Side-chain swaps in a minibinder against a bacterial response regulatory protein

The target is a bacterial response regulatory domain-containing protein, and the sequence used may be just one domain of it.

Target sequence: MTDETIILIAEDDFGHYALVKKNLWRSCVYSDILHFKDGQEILDFVFMRNSAGVRRQPNASYVLLLDIRMPKVDGVEVLTQIKQDKDLKNMPVIILTTTDDPQEVQRCYERGANLYITKPTDYNAFMDTVERLGHFLSIQSVKVPRVPMASEMAGISG

Starting binder, 72 residues: MENMEFARAFLALLGLDGLESKLKEYVEEALRKGKFNSSNFAKRVYEDYPDATDEENEDMWVFAYVWARENQ

This is the structural model for those sequences.
């Protein structure tokens, strides 16, 4: 219990978010889940730019499920900023989005995405995909590295 | 476990299992109007259940979505 991974879901569609969340729970992924409705919200959280809201916990483990198409800051830009940061680059980022454009897929992997999952439009395929994601996360959550706080705090003290 | 079974289980955990018939009515109404989507469903639920929590709204939507897709 003390080493539970926190799952971050950046998704602007309430309906998709609810379906993903409940299928994770169906697959026995009981981790805390935090929802971000646009790219700015997820960036503010991971870079600790929103002191009034829910804050990133020191030395917690995180996995990000990231949609590409979001308001304000799109998911490719979110991915890029996270993977360029010394402390955040080891946080797993799983793309979960509607497009399967090979150039977009390649671009995401080149920028450090750990997995790229296309949301199927077919109902049965979609439900199966999200269930399989839940099984994958239930296995991988014990391996997720903690996100350090020390590098961010060192800049403050300097 | 089948998709409908999990959708019912989540409703029951929140004490909402008595709403299945009402949620099916909302789905059928929305389908007749050609407006079945999460946003319109949430607005319809709000008319009758303005105090529903986010978790309750999520479970009601998941039930409605699964039921609609499996009964078309």

The site is mostly helical. It offers nonpolar and aromatic surface at target Phe14, Tyr17, Ala18, Leu19, Trp25, Tyr123 and Met127, and positive charges at target Lys21, Lys22 and Arg26. The binder meets it mainly through helices 1 and 4.

All structures and binding effects here are computed rather than measured, so they may be mistaken. Each mutant makes one or two swaps in the reference, meaning the best binder so far, and is compared with it.

1. Q: What does Val62Trp+Arg69Met, both in helix 4, do to the starting binder? A: The pair is predicted to diminish binding. In the reference, Val62 rests against target Ala18, Leu19 and Lys22, and Arg69 against target Tyr123. The mutant cannot be placed reliably on the target, so its contacts cannot explain the loss.

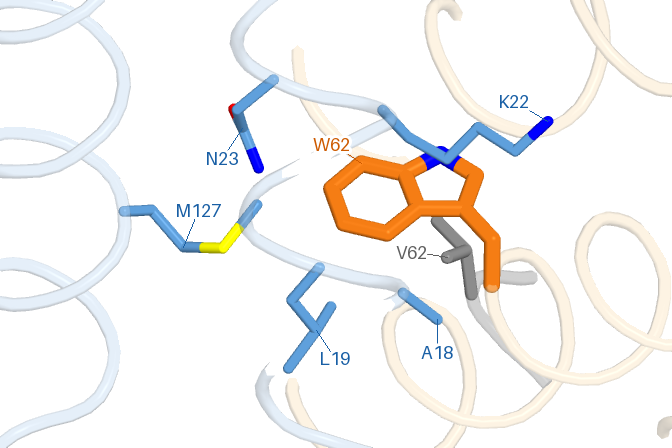
Val62Trp laid onto the reference pose, with the old side chain gray, the new one orange, and target Ala18, Leu19, Lys22, Asn23 and Met127 blue. Here and below, any dashes link polar atoms that lie close in one sampled model; only those that persist from model to model count as bonds in the text.

2. Q: How does Arg69His fare? A: It is predicted to boost binding and becomes the reference. Both side chains lie against target Tyr123, so the partner is unchanged. A compact ring may suit that aromatic surface better than a long, flexible, charged chain.

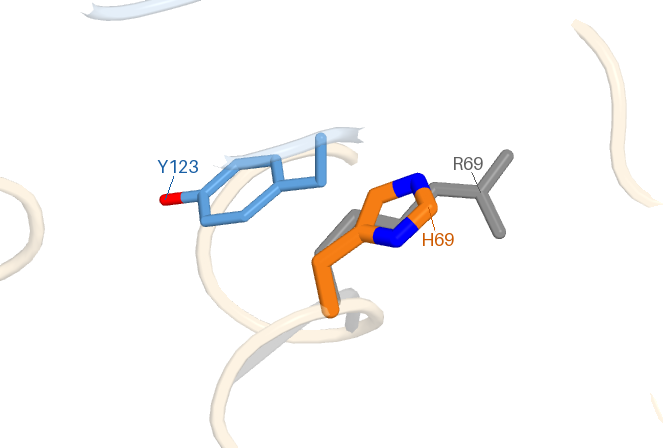
Arg69His beside target Tyr123.

3. Q: What follows from Phe6Glu in helix 1? A: Predicted binding is greatly diminished. Phe6 lies against target Lys22 and Arg26, whereas the mutant has no dependable pose. Although glutamate complements their charges, a ring covering their hydrocarbon stems appears to be worth more.

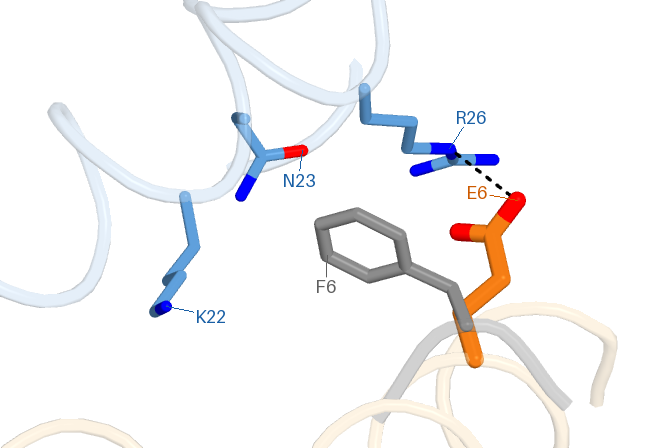
Phe6Glu with target Lys22, Asn23 and Arg26.

4. Q: What is the effect of Phe10Tyr, one turn further along? A: Predicted binding is about the same, and the reference stays. Phe10 contacts target Lys22 and Trp25. Tyrosine keeps the first contact, loses the second and hydrogen-bonds to the backbone of target Lys22 and Arg26, a trade that seems to break even.

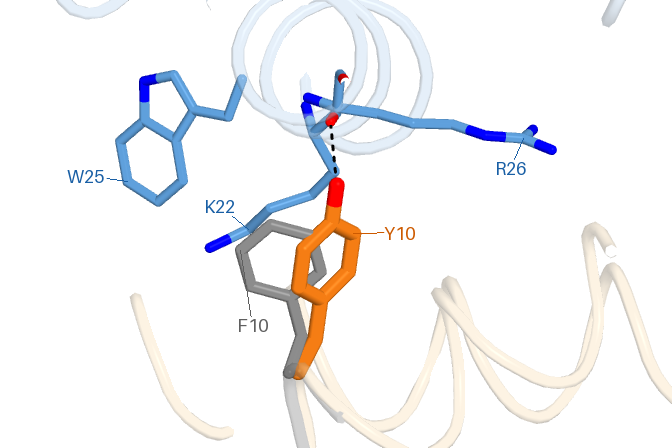
Phe10Tyr with target Lys22, Trp25 and Arg26.

5. Q: How does helix 4 respond to Trp61Asn? A: The swap is predicted to diminish binding sharply. Trp61 covers target Phe14 and Gly15 and hydrogen-bonds to the latter's backbone, while the mutant's placement is uncertain. Glycine leaves backbone exposed for a broad ring to lie on, and asparagine is probably too small to do that job.

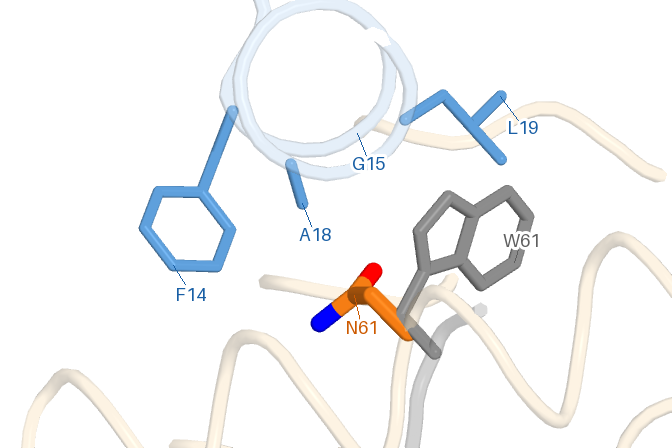
Trp61Asn with target Phe14, Gly15, Ala18 and Leu19.

6. Q: What comes of Asn3Trp+Val66Tyr? A: Binding is predicted to diminish greatly. Asn3, in helix 1, hydrogen-bonds to target Arg26 and Tyr123 and touches target Met127. Val66, in helix 4, only grazes the last two. No reliable pose emerges for the mutant, perhaps because two large rings crowd the same corner.

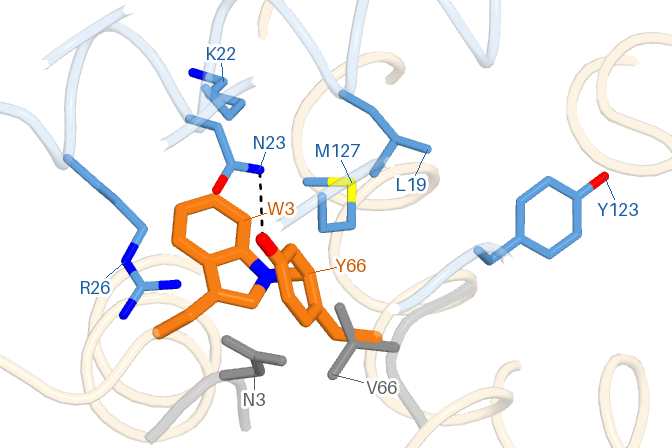
Asn3Trp+Val66Tyr with target Leu19, Lys22, Asn23, Arg26, Tyr123 and Met127.

7. Q: What about Phe10Glu+Val62Tyr? A: This mutant is predicted to boost binding greatly and becomes the reference. Where Phe10 simply lay against target Lys22 and Trp25, Glu10 adds a salt bridge to the lysine and hydrogen-bonds to the tryptophan. Tyr62 keeps valine's contacts with target Leu19 and Lys22, gives up target Ala18, and reaches target Met127 and Asn23, hydrogen-bonding to the latter. Elsewhere, binder Trp61 gains target Leu19 and binder Glu58 loses target Tyr17. Both swaps combine packing with polar bonds, which plausibly helps, but their shares cannot be separated.

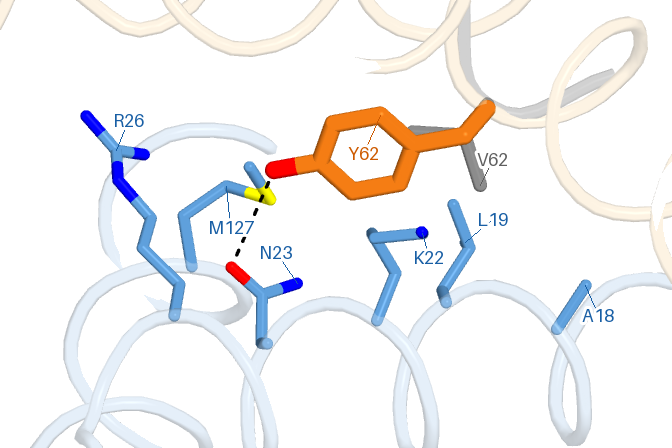
Val62Tyr with target Ala18, Leu19, Lys22, Asn23, Arg26 and Met127.

8. Q: How does Leu13Arg+Asn37Asp compare? A: A boost in binding is predicted, and both swaps join the reference. Neither Leu13, in helix 1, nor Asn37, in a loop, has a steady target contact. Asp37 has none either, and Arg13 brings a positive charge near target Lys22, which would ordinarily repel it. The contacts do not explain this gain.

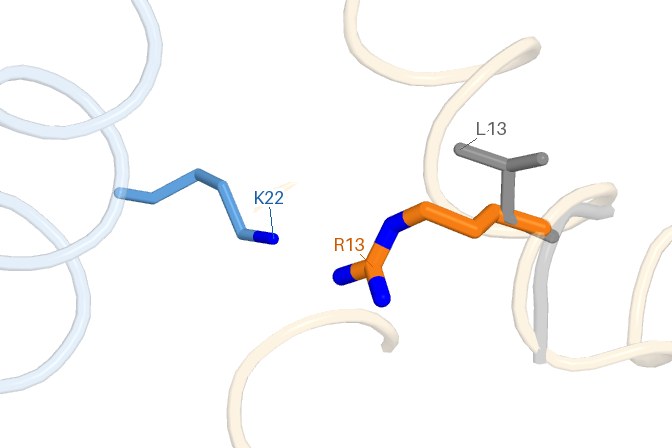
Leu13Arg near target Lys22.

9. Q: What does Asn3Ala+Phe6Gln do in helix 1? A: It is predicted to diminish binding severely. Alanine cannot make Asn3's hydrogen bonds to target Arg26 and Tyr123. Phe6 spans target Lys22, Trp25 and Arg26, whereas Gln6 rests only on the arginine and hydrogen-bonds to the lysine's backbone. The missing bonds, the missing ring or both could be responsible.

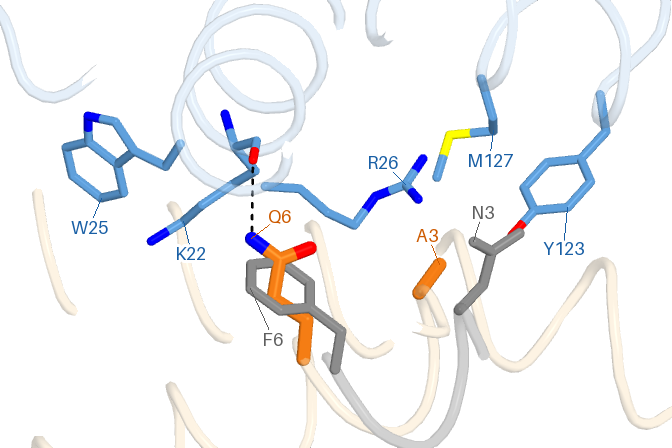
Asn3Ala+Phe6Gln with target Lys22, Trp25, Arg26, Tyr123 and Met127.

10. Q: How does Glu2Asp+Tyr62Glu turn out? A: Predicted binding is greatly diminished. Binder position 2, in a loop, only brushes target Arg26 with either residue. Glu62 retains target Leu19 and Lys22 but loses tyrosine's contacts with target Asn23 and Met127, including the hydrogen bond. That shorter reach seems the likelier cause, though it is not tested alone.

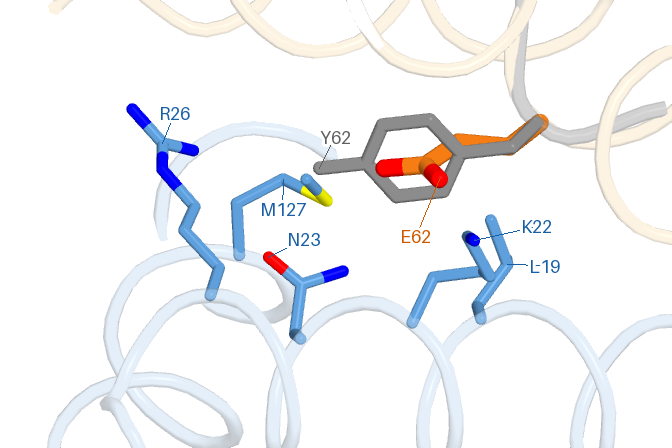
Tyr62Glu with target Leu19, Lys22, Asn23, Arg26 and Met127.

11. Q: What happens with Asp59Ala in helix 4? A: This single swap is predicted to diminish binding steeply. Asp59 lies against target Lys22 and forms a salt bridge with it, while alanine hardly reaches it. New contacts from binder Glu58 to target Lys21 and binder Tyr62 to target Arg26 do not compensate, suggesting that the charge pair is central.

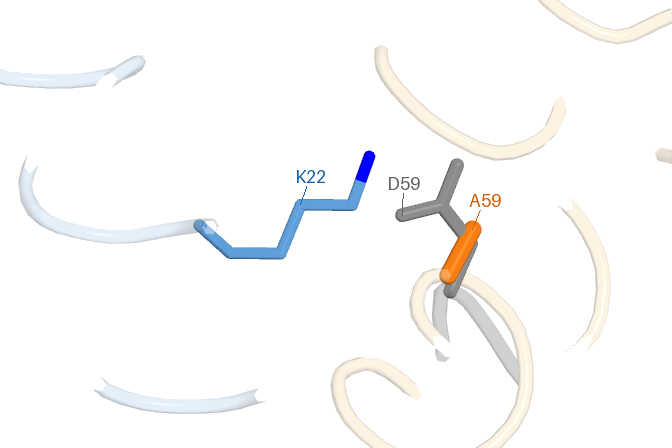
Asp59Ala beside target Lys22.

12. Q: Where does Arg13Lys+Glu58Gly land? A: Diminished binding is predicted. Lys13 skims target Trp25 and avoids arginine's close approach to target Lys22. Gly58 gives up glutamate's salt bridge to target Lys21 and most of its contact with target Phe14, Tyr17 and Ala18. Target Phe14 also trades binder Trp61 for binder Asp54. Lost contacts and glycine's tendency to loosen helices may outweigh any relief from repulsion.

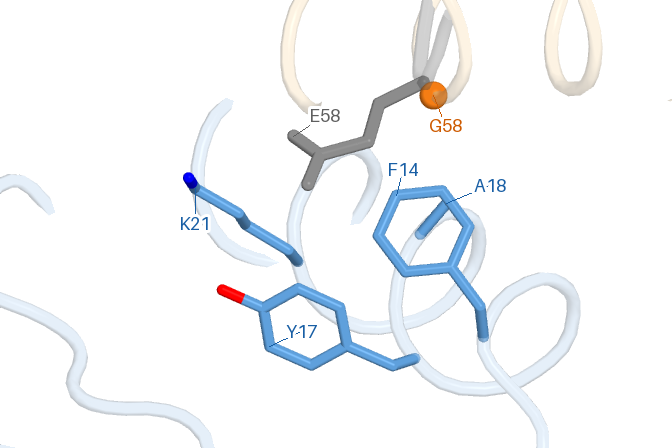
Glu58Gly with target Phe14, Tyr17, Ala18 and Lys21.

13. Q: What results from Phe6Gln+Tyr62Asp? A: Together they are predicted to diminish binding greatly. The two reference rings both contact target Lys22, with Phe6 extending to target Trp25 and Arg26, and Tyr62 to target Leu19, Asn23 and Met127. The mutant has no trustworthy pose, possibly because smaller polar side chains cannot cover that surface.

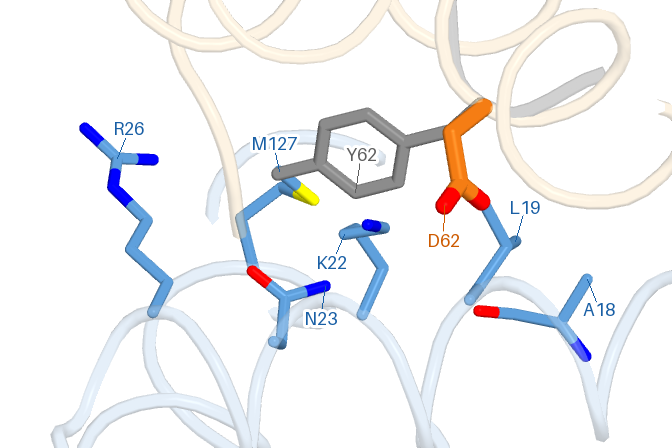
Tyr62Asp laid onto the reference pose, with target Ala18, Leu19, Lys22, Asn23, Arg26 and Met127.

14. Q: How does Glu58Pro+Asp59Glu fare? A: Binding is expected to diminish sharply. Pro58 touches target Ala18 and Lys21 but lacks glutamate's salt bridge and its contacts with target Phe14 and Tyr17. Glu59 still pairs with target Lys22, without aspartate's packing, and binder Trp61 loses its hydrogen bond to target Gly15. Proline may distort helix 4, though either swap could contribute.

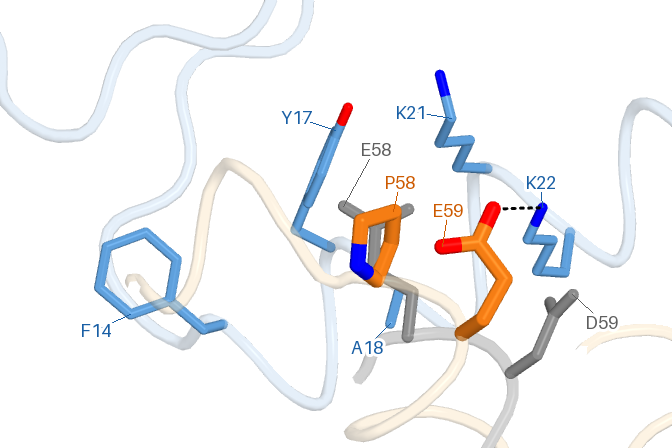
Glu58Pro+Asp59Glu with target Phe14, Tyr17, Ala18, Lys21 and Lys22.

15. Q: What does Ser38Thr do in helix 3? A: It is predicted to diminish binding. Serine only grazes target Asp13 and Gly15, while threonine settles against target Phe14 and Gly15. Binder Glu58 gains packing with target Lys21, but binder Trp61 loses target Phe14. The added methyl group may be displacing a more useful contact.

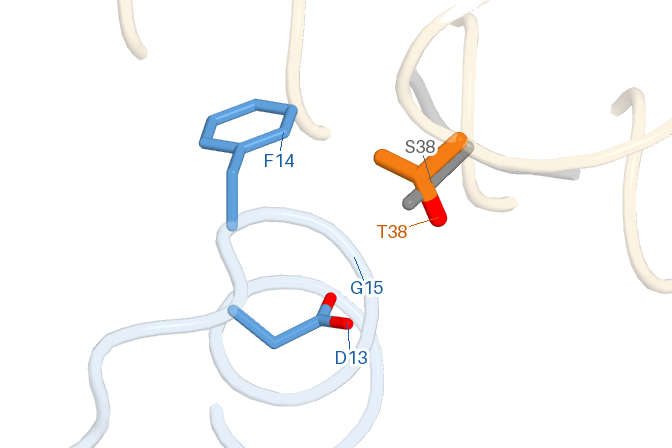
Ser38Thr with target Asp13, Phe14 and Gly15.

16. Q: What is the outcome of Tyr62Glu+His69Ile? A: Modelled binding is severely diminished. The swaps remove one ring from target Leu19, Lys22, Asn23 and Met127 and another from target Tyr123, and the mutant cannot be positioned with confidence. As in mutant 10, glutamate seems a poor substitute for Tyr62, but isoleucine's part is unknown.

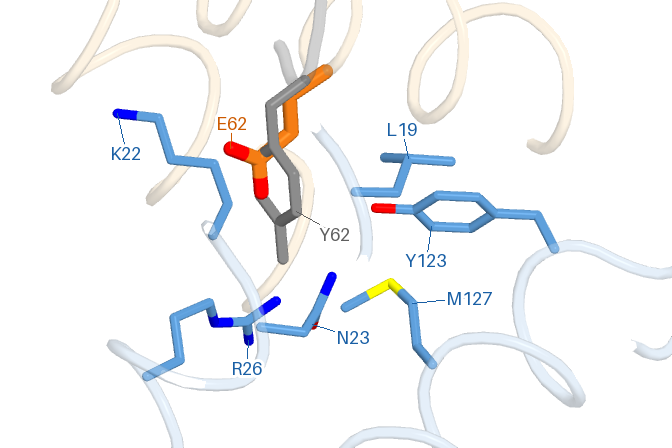
Tyr62Glu with target Leu19, Lys22, Asn23, Arg26, Tyr123 and Met127.

17. Q: What follows from Asp59Ala+Tyr65His? A: The pair is predicted to diminish binding greatly. In the reference's helix 4, Asp59 pairs with target Lys22, and Tyr65 lies across target Leu19, Tyr123 and Phe126. The mutant's pose is unresolved. Asp59Ala causes a large predicted loss alone, so histidine's effect cannot be judged.

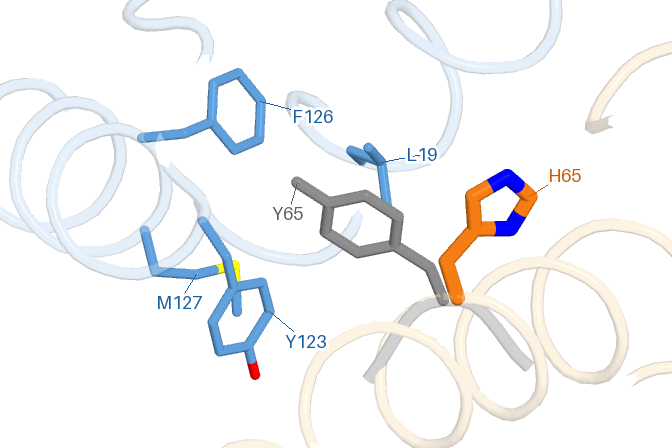
Tyr65His laid onto the reference pose, with target Leu19, Tyr123, Phe126 and Met127.

The best design overall is mutant 8, which carries Phe10Glu+Leu13Arg+Asn37Asp+Val62Tyr+Arg69His. Together these swaps are predicted to boost binding greatly over the start, and the interface is modelled with confidence.

Final binder: MENMEFARAELARLGLDGLESKLKEYVEEALRKGKFDSSNFAKRVYEDYPDATDEENEDMWYFAYVWAHENQ

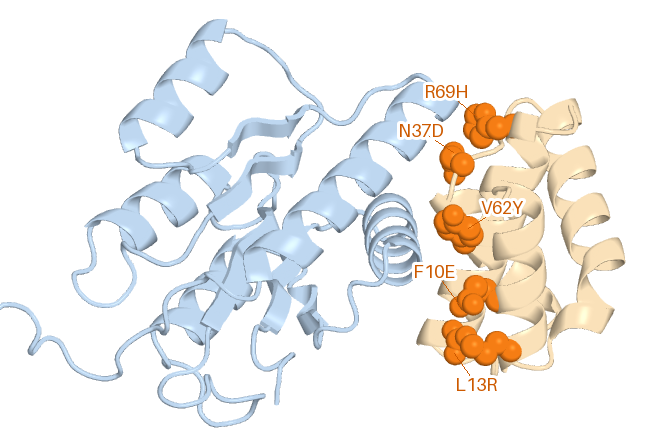
The final complex, with the target pale blue, the binder pale orange and the side chains that differ from the start as orange spheres.

The predictions favor a binder that meets this target's lysines with acids and covers the surrounding surface with rings. Single swaps give the clearest support for Asp59 at target Lys22, Phe6 along target Lys22 and Arg26, Trp61 over target Phe14 and Gly15, and histidine rather than arginine at binder position 69, against target Tyr123. Paired swaps point, less directly, to Tyr62 reaching target Asn23 and Met127, Glu10 pairing with target Lys22, Glu58 pairing with target Lys21, and a small hydrogen-bonding Asn3. Binder Arg13 and Asp37 are favored together, for no evident reason.

On the binder, the predictions disfavor exchanging the rings at 6, 61 and 62 for smaller polar side chains, removing the acid at 59, and putting threonine at 38. Mutants with glycine or proline at 58, or large rings at both 3 and 66, also fare poorly.